# A nanobody interface with a Helicobacter DUF177 protein

The starting design was a nanobody (VHH) modelled against the strands of a DUF177 domain-containing protein from Helicobacter. All structures, and the binding verdicts drawn from them, were computed rather than measured.

Target sequence, possibly a single domain: MRIEFRKITEKPKQIHLIYDNKQSEIMLENEYIELQGEIMRQDSKLVIFRGSIKGNLELICSLSGNEFDAKIDESLVLYFSDGIWESQSQSKAINSLDVIEFFDGFIDFDFVLTSELESIRLDYNIKE

Starting nanobody: QVQLQESGGGLVQAGGSLRLSCAASGYTLSDRAMGWYRQAPGKEREFVAAILVSDITSYADSVKGRFTISRDNAKNTVYLQMNSLKPEDTAVYYCAAADPYDYVFDYWGQGTQVTVSS

Co-folded model of the target and the binder:
Amino acid sequence: MRIEFRKITEKPKQIHLIYDNKQSEIMLENEYIELQGEIMRQDSKLVIFRGSIKGNLELICSLSGNEFDAKIDESLVLYFSDGIWESQSQSKAINSLDVIEFFDGFIDFDFVLTSELESIRLDYNIKE
Amino acid sequence: QVQLQESGGGLVQAGGSLRLSCAASGYTLSDRAMGWYRQAPGKEREFVAAILVSDITSYADSVKGRFTISRDNAKNTVYLQMNSLKPEDTAVYYCAAADPYDYVFDYWGQGTQVTVSS
Repeated sequence: MRIEFRKITEKPKQIHLIYDNKQSEIMLENEYIELQGEIMRQDSKLVIFRGSIKGNLELICSLSGNEFDAKIDESLVLYFSDGIWESQSQSKAINSLDVIEFFDGFIDFDFVLTSELESIRLDYNIKE
Repeated sequence: QVQLQESGGGLVQAGGSLRLSCAASGYTLSDRAMGWYRQAPGKEREFVAAILVSDITSYADSVKGRFTISRDNAKNTVYLQMNSLKPEDTAVYYCAAADPYDYVFDYWGQGTQVTVSS
């Protein structure tokens, strides 16, 4: 799942992605995450995504160690750079640790969503 | 250039139902994500519902349980069944399509007006 940086303009465009077992070897058959929102160019190198991440994941309860199904529904803001992002030129607006850099002219959403999935799985999760 | 065509809008009393249709000629809808968006006067266009190539559906929280997106690949048509309509649902409703190889909604219909009277 990839979106070309050159296709993204200052005019917001709607995007909707699903990352599931058909798209990823690390996901179970009943798992999915979806990314829905707007994507737009902020400057010559910087693209912003503003939206939500939703889905269903099988997580491990940090208290019991047992598997459970969790519904995911959260706001998400991501920054993408077409090449190296130099924090000195953007120090007032964006921390460089929050910018994901790509070097082949594409935003790789397999990488982005895998990273978000791993963050959720490694977090402290409790079955209600 | 292929155009999406919405139909089925109109005036309805609160609690009523409408079914919107979105059709295309000249290209296939079954191999891409399809969506419904709406825009009320003075507001930004907002997401309503989507159906993906895998037939997974997604809904805005404000319409969950009331609206149903579906498609009929034989008719090359996408539907939005709207039940339990509220005055807040009053808007122009747009059908949108993504390209089969990316996930950006680049194709939009002209829109159909839905007006829900109290």

Residues were numbered sequentially along each chain, without an antibody scheme. In the binder's CDR3, Tyr103 and Phe105 made backbone hydrogen bonds to target His16 and Gln14, with Val104 packed between them. Binder Asp99, Asp102 and Asp106 paired with Lys7 on a target helix. CDR2 lay over target His16 and Ile18 and reached Glu34. From the framework, Tyr37, Phe47 and Trp108 added packing, while Asp61 formed a salt bridge with target Lys54.

## CDR3 along the target's N-terminal region

Round 1 tested D106E. Binder Asp106 had formed salt bridges with target Lys7 and Lys13. The edit was predicted to be neutral, and the starting design remained the incumbent, the best design so far. Glu106 paired with Lys13 and packed against it, but no longer bridged to Lys7. An acid serving Lys13 alone apparently sufficed, perhaps because other CDR3 acids already engaged Lys7.

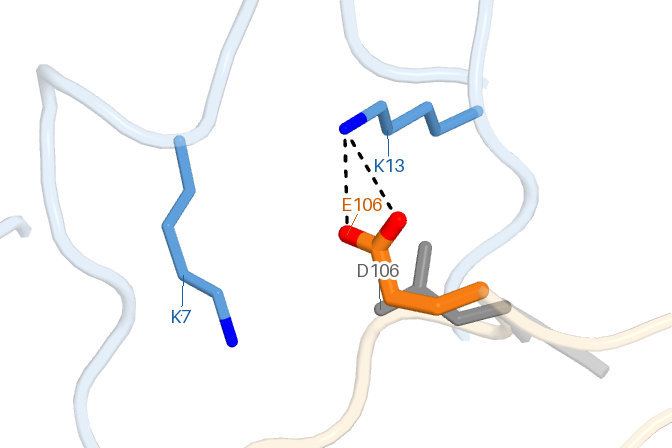
D106E is shown with the old side chain in gray, the new one in orange, and target Lys7 and Lys13 in blue. Dashes in these pictures mark polar contacts in a single prediction; the text follows the consensus of the predictions, so the two can differ.

In round 2, D106W replaced the same lysine-paired aspartate with tryptophan. Predicted affinity was far lower, and the edit was dropped. The variant could not be placed reliably on the target. A bulky, uncharged ring probably forfeited the attraction to the lysines and may also have crowded them.

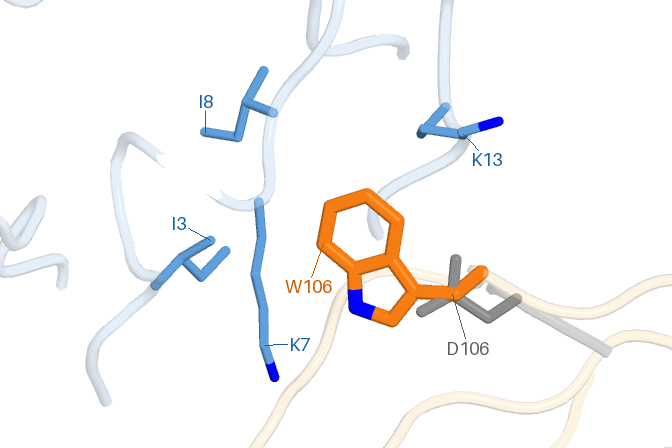
D106W appears with target Ile3, Lys7, Ile8 and Lys13.

Round 3 introduced Y103L. Binder Tyr103 had rested against target Met1 and Leu17 while bonding to the His16 backbone. The change was predicted to be strongly deleterious, so the incumbent stood. No dependable binding geometry emerged, though one plausible reading was that the aromatic ring helped hold CDR3 against the strand.

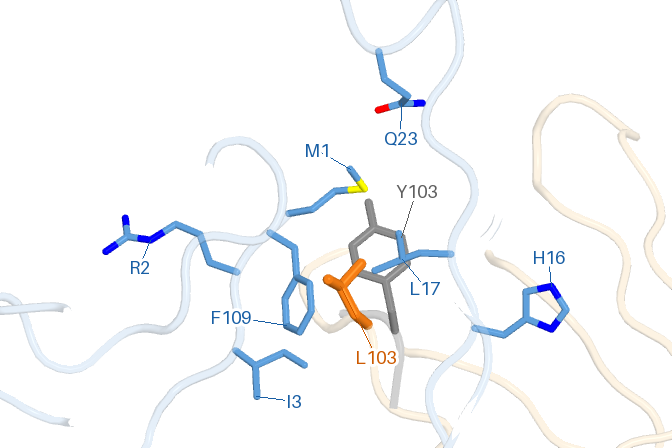
Y103L is drawn among target residues including Met1, Ile3, His16 and Leu17.

## The CDR2 margin and the middle of CDR3

The edit in round 4 was T57I, at a CDR2 threonine with no lasting target contact. It was predicted to be beneficial, and the variant became the incumbent. Ile57 likewise made no consistent contact, and binder Ala50 stopped packing against target His16. The contacts did not explain the gain.

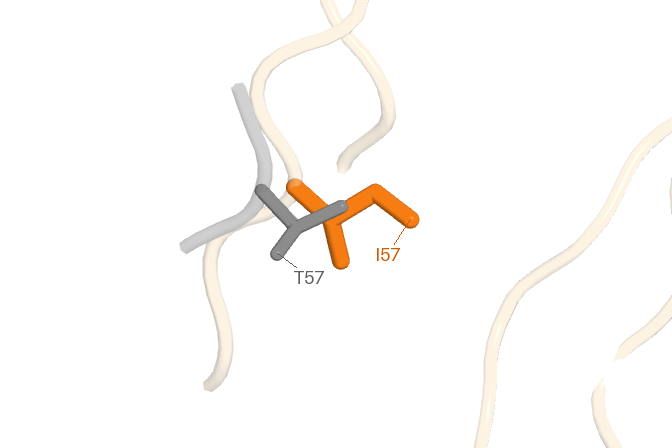
T57I is shown with no target residue near enough to draw.

Round 5 tried V104Q, where binder Val104 had nestled against target Ile3, Lys13 and Ile15. This edit was predicted to be very harmful and was not kept. The modelled complex was too uncertain for its contacts to be read. Two isoleucines and the hydrocarbon stem of a lysine offered a greasy surface, which probably suited a compact valine better than a longer side chain with an amide needing hydrogen-bond partners.

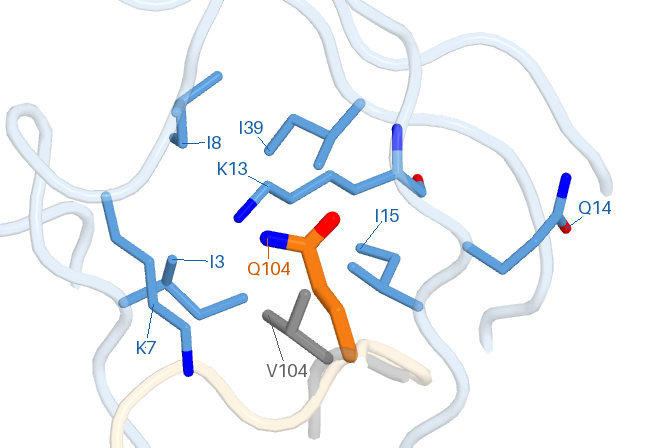
V104Q is laid onto the earlier design's pose, near target Ile3, Lys13, Ile15 and Ile39.

## CDR2 around target Ile18

Round 6 made the edit S54G. Binder Ser54 had no regular partner on the target. Predicted affinity was higher, and Gly54 joined Ile57 in the incumbent. The glycine found no partner either, leaving the result unexplained by contacts. Because glycine permits backbone angles that other residues disfavor, it may have eased the CDR2 turn.

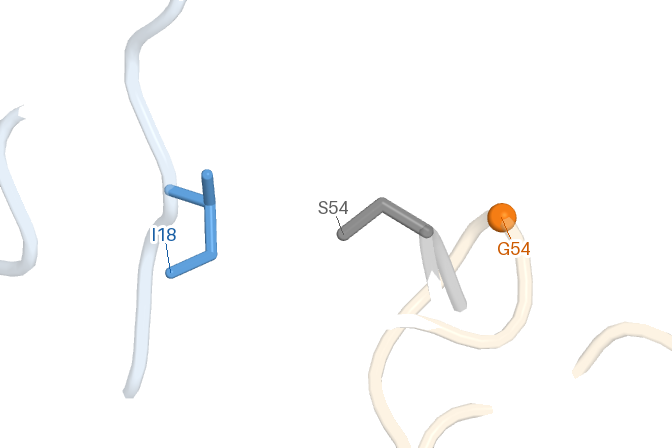
S54G is seen with target Ile18.

In round 7, L52Y altered a binder leucine that lay against target His16 and Ile18. The substitution was predicted to be strongly deleterious, and leucine stayed. Tyr52 preserved that packing and added hydrogen bonds to His16, including its backbone, but the salt bridge between binder Asp61 and target Lys54 disappeared. Accommodating the larger ring may have shifted the nanobody, at a cost the new bonds could not repay.

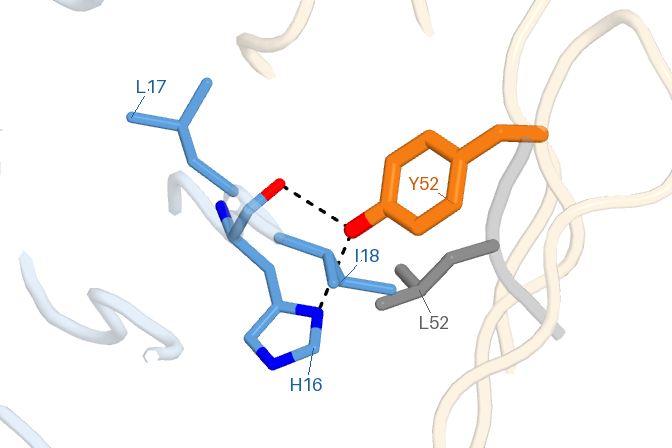
L52Y is shown beside target His16, Leu17 and Ile18.

Round 8 examined I56R, at a binder isoleucine that touched target Ile18. Predicted affinity was essentially unchanged, and the incumbent kept Ile56. Arg56 still leaned on Ile18 and added a salt bridge to target Asp20. The cost of desolvating and ordering a long, charged side chain may have cancelled that attraction.

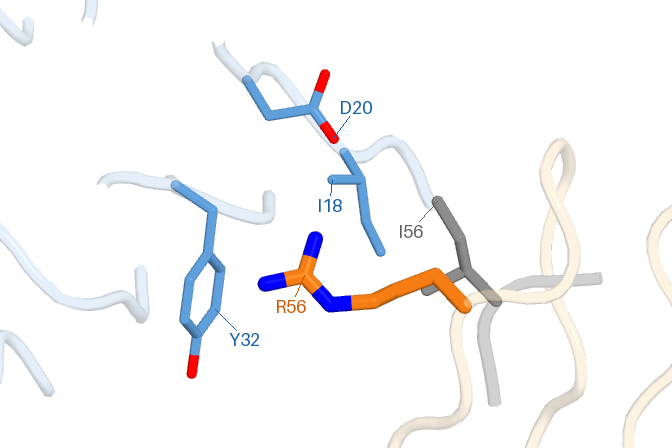
I56R appears with target Ile18, Asp20 and Tyr32.

## Contacts with target Leu17 and Glu34

Round 9 applied Y103L to the incumbent now carrying Ile57 and Gly54. Binder Tyr103 had still contacted target Met1, Leu17 and the His16 backbone. The edit was predicted to be harmful and was discarded. This time Leu103 could be placed, against target Met1, Ile3, Leu17 and Phe109, but the backbone hydrogen bond to His16 was absent. Together with round 3, this suggested that tyrosine positioned the main chain in a way that leucine's hydrophobic packing could not replace.

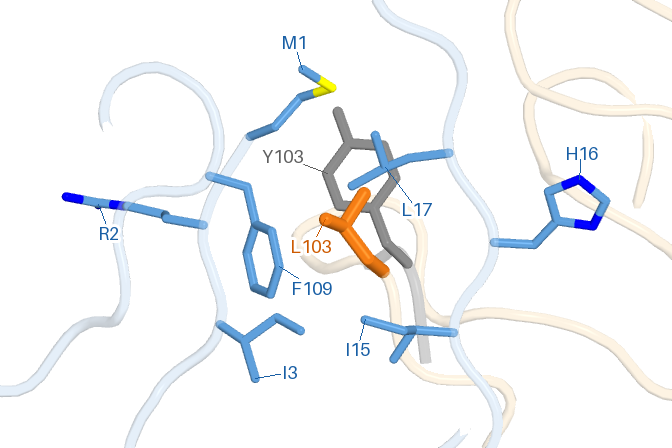
Y103L is drawn with target residues including Met1, Ile3, His16, Leu17 and Phe109.

In round 10, S58G changed the binder serine that hydrogen-bonded to target Glu34. The variant had lower predicted affinity, so Ser58 was retained. Gly58 only grazed Glu34. A hydroxyl is a good donor to a carboxylate, and its removal was the likeliest cause, although extra backbone flexibility could have contributed.

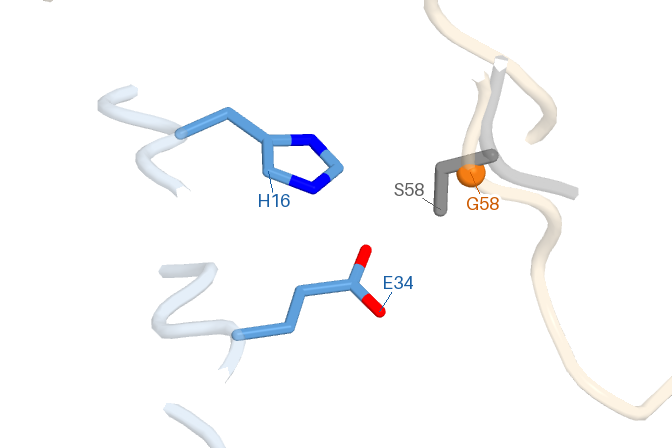
S58G is shown near target His16 and Glu34.

## CDR3 and the strand around target Gln14

Round 11 tested P100E, at a binder proline that made no persistent contact with the target. The edit was predicted to be harmless but offered no advantage, and the incumbent was unchanged. Glu100 did not engage the target either, which suggested that neither proline's rigidity nor an added charge mattered much here.

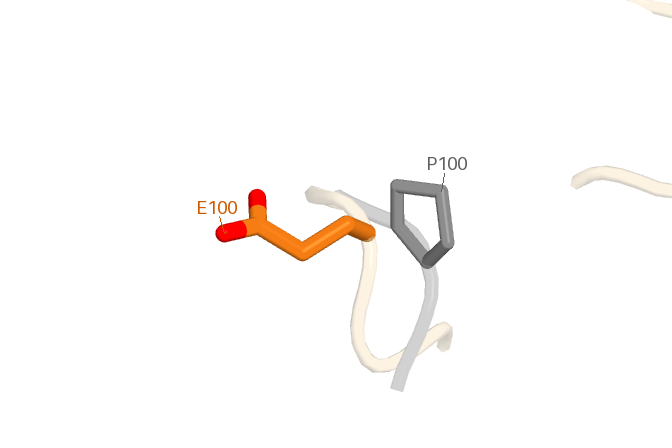
P100E is pictured without target residues, none being close enough.

Round 12 brought F105P. Binder Phe105 had packed against target Gln14, and their backbones shared a hydrogen bond. Predicted affinity fell sharply, and the edit was rejected. No trustworthy arrangement of the complex resulted. Proline lacks a backbone amide hydrogen and restricts the chain, so it probably disrupted strand pairing as well as removing the aromatic surface.

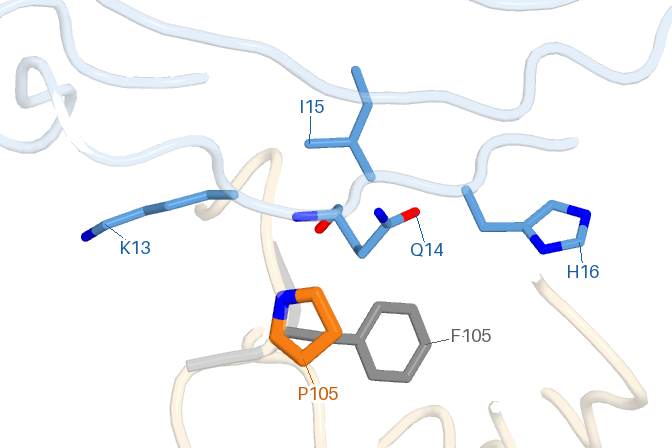
F105P is overlaid on the earlier design's pose, alongside target Lys13, Gln14, Ile15 and His16.

In round 13, V104Q was made with Gly54 now present. Binder Val104 had kept its contacts with target Ile3, Lys13 and Ile15. The edit was again predicted to be strongly deleterious, and valine remained. As before, the variant had no reliable placement, supporting the inference that this nonpolar patch tolerated glutamine poorly.

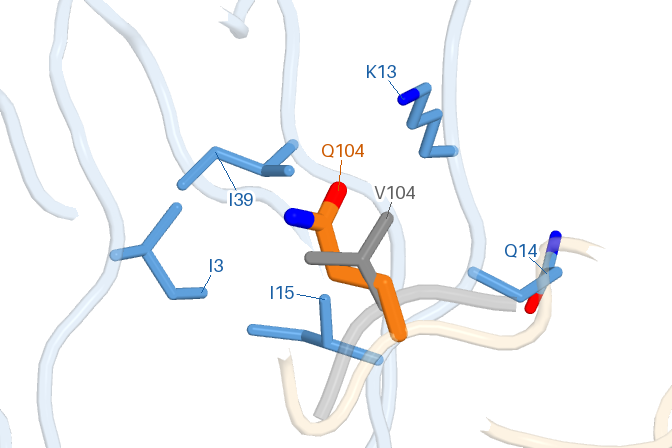
V104Q appears with target Ile3, Lys13, Gln14, Ile15 and Ile39.

Round 14 tried F105I, at the binder phenylalanine that met target Gln14 through packing and a backbone bond. This was predicted to be very harmful, leaving the incumbent in place. Ile105 maintained both interactions, yet binder Tyr103 lost its backbone bond to target His16, and binder Asp61 lost its salt bridge to target Lys54. A β-branched side chain in place of the flat ring may have altered how the whole nanobody sat.

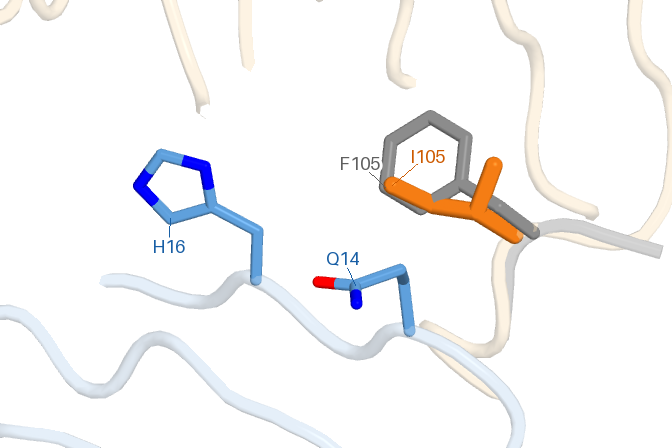
F105I is shown beside target Gln14 and His16.

## The CDR2 edge of the interface

Round 15 introduced I56S, where binder Ile56 had packed against target Ile18. The edit was predicted to be helpful and entered the incumbent. Ser56 exchanged that packing for a hydrogen bond to target Lys22. Salt bridges from binder Asp99 and Asp106 to target Lys7, present at the start but missing from the previous incumbent, also returned. Since arginine had been neutral here, polarity alone seemed insufficient, and serine's small size may have let the loops settle more favorably.

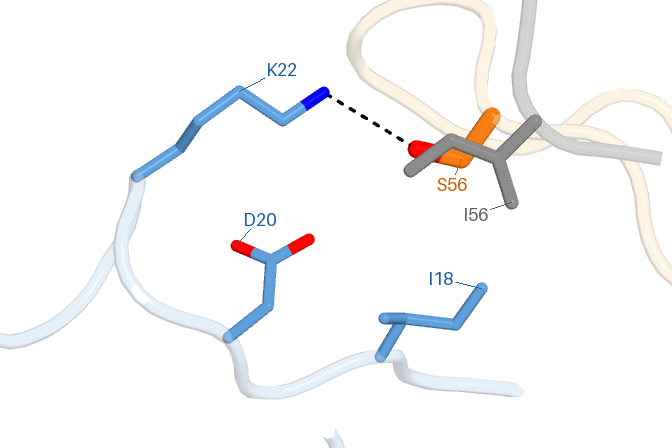
I56S is drawn with target Ile18, Asp20 and Lys22.

## The interface as a whole

The best design of the series combined S54G, I56S and T57I, all in CDR2. Its predicted affinity was far higher than that of the start, and its interface was modelled with confidence.

Final nanobody: QVQLQESGGGLVQAGGSLRLSCAASGYTLSDRAMGWYRQAPGKEREFVAAILVGDSISYADSVKGRFTISRDNAKNTVYLQMNSLKPEDTAVYYCAAADPYDYVFDYWGQGTQVTVSS

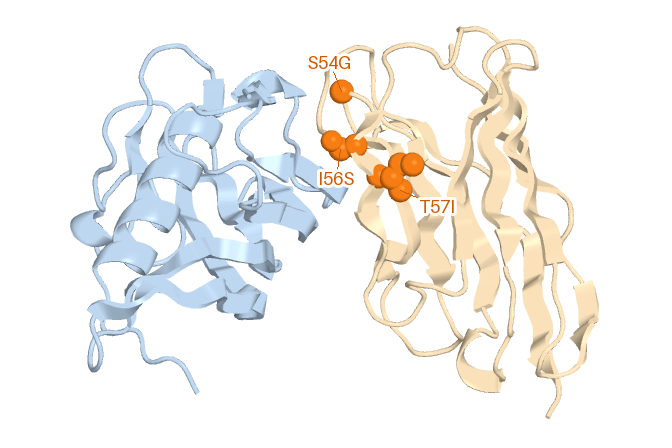
The final complex is shown with the target in pale blue, the binder in pale orange, and the S54G, I56S and T57I sites as orange spheres.

The predictions favored a binder whose CDR3 paired with the target backbone at Gln14 and His16, using aromatic residues at binder positions 103 and 105 and a compact hydrophobic one at 104. They also favored an acid at 106, either aspartate or glutamate, facing target Lys13. In CDR2, the preferred residues were leucine at 52 against target His16 and Ile18, and small hydroxyl side chains at 56 and 58 for target Lys22 and Glu34. Binder Gly54 and Ile57 helped without steady contacts, while the framework contacts went untested.

The binder changes to avoid, by these predictions, were tyrosine at 52, glycine at 58, leucine at 103, glutamine at 104, proline or isoleucine at 105, and tryptophan at 106. Extra local contacts were not favored when they came with the loss of the backbone pairing or of the framework salt bridge to target Lys54.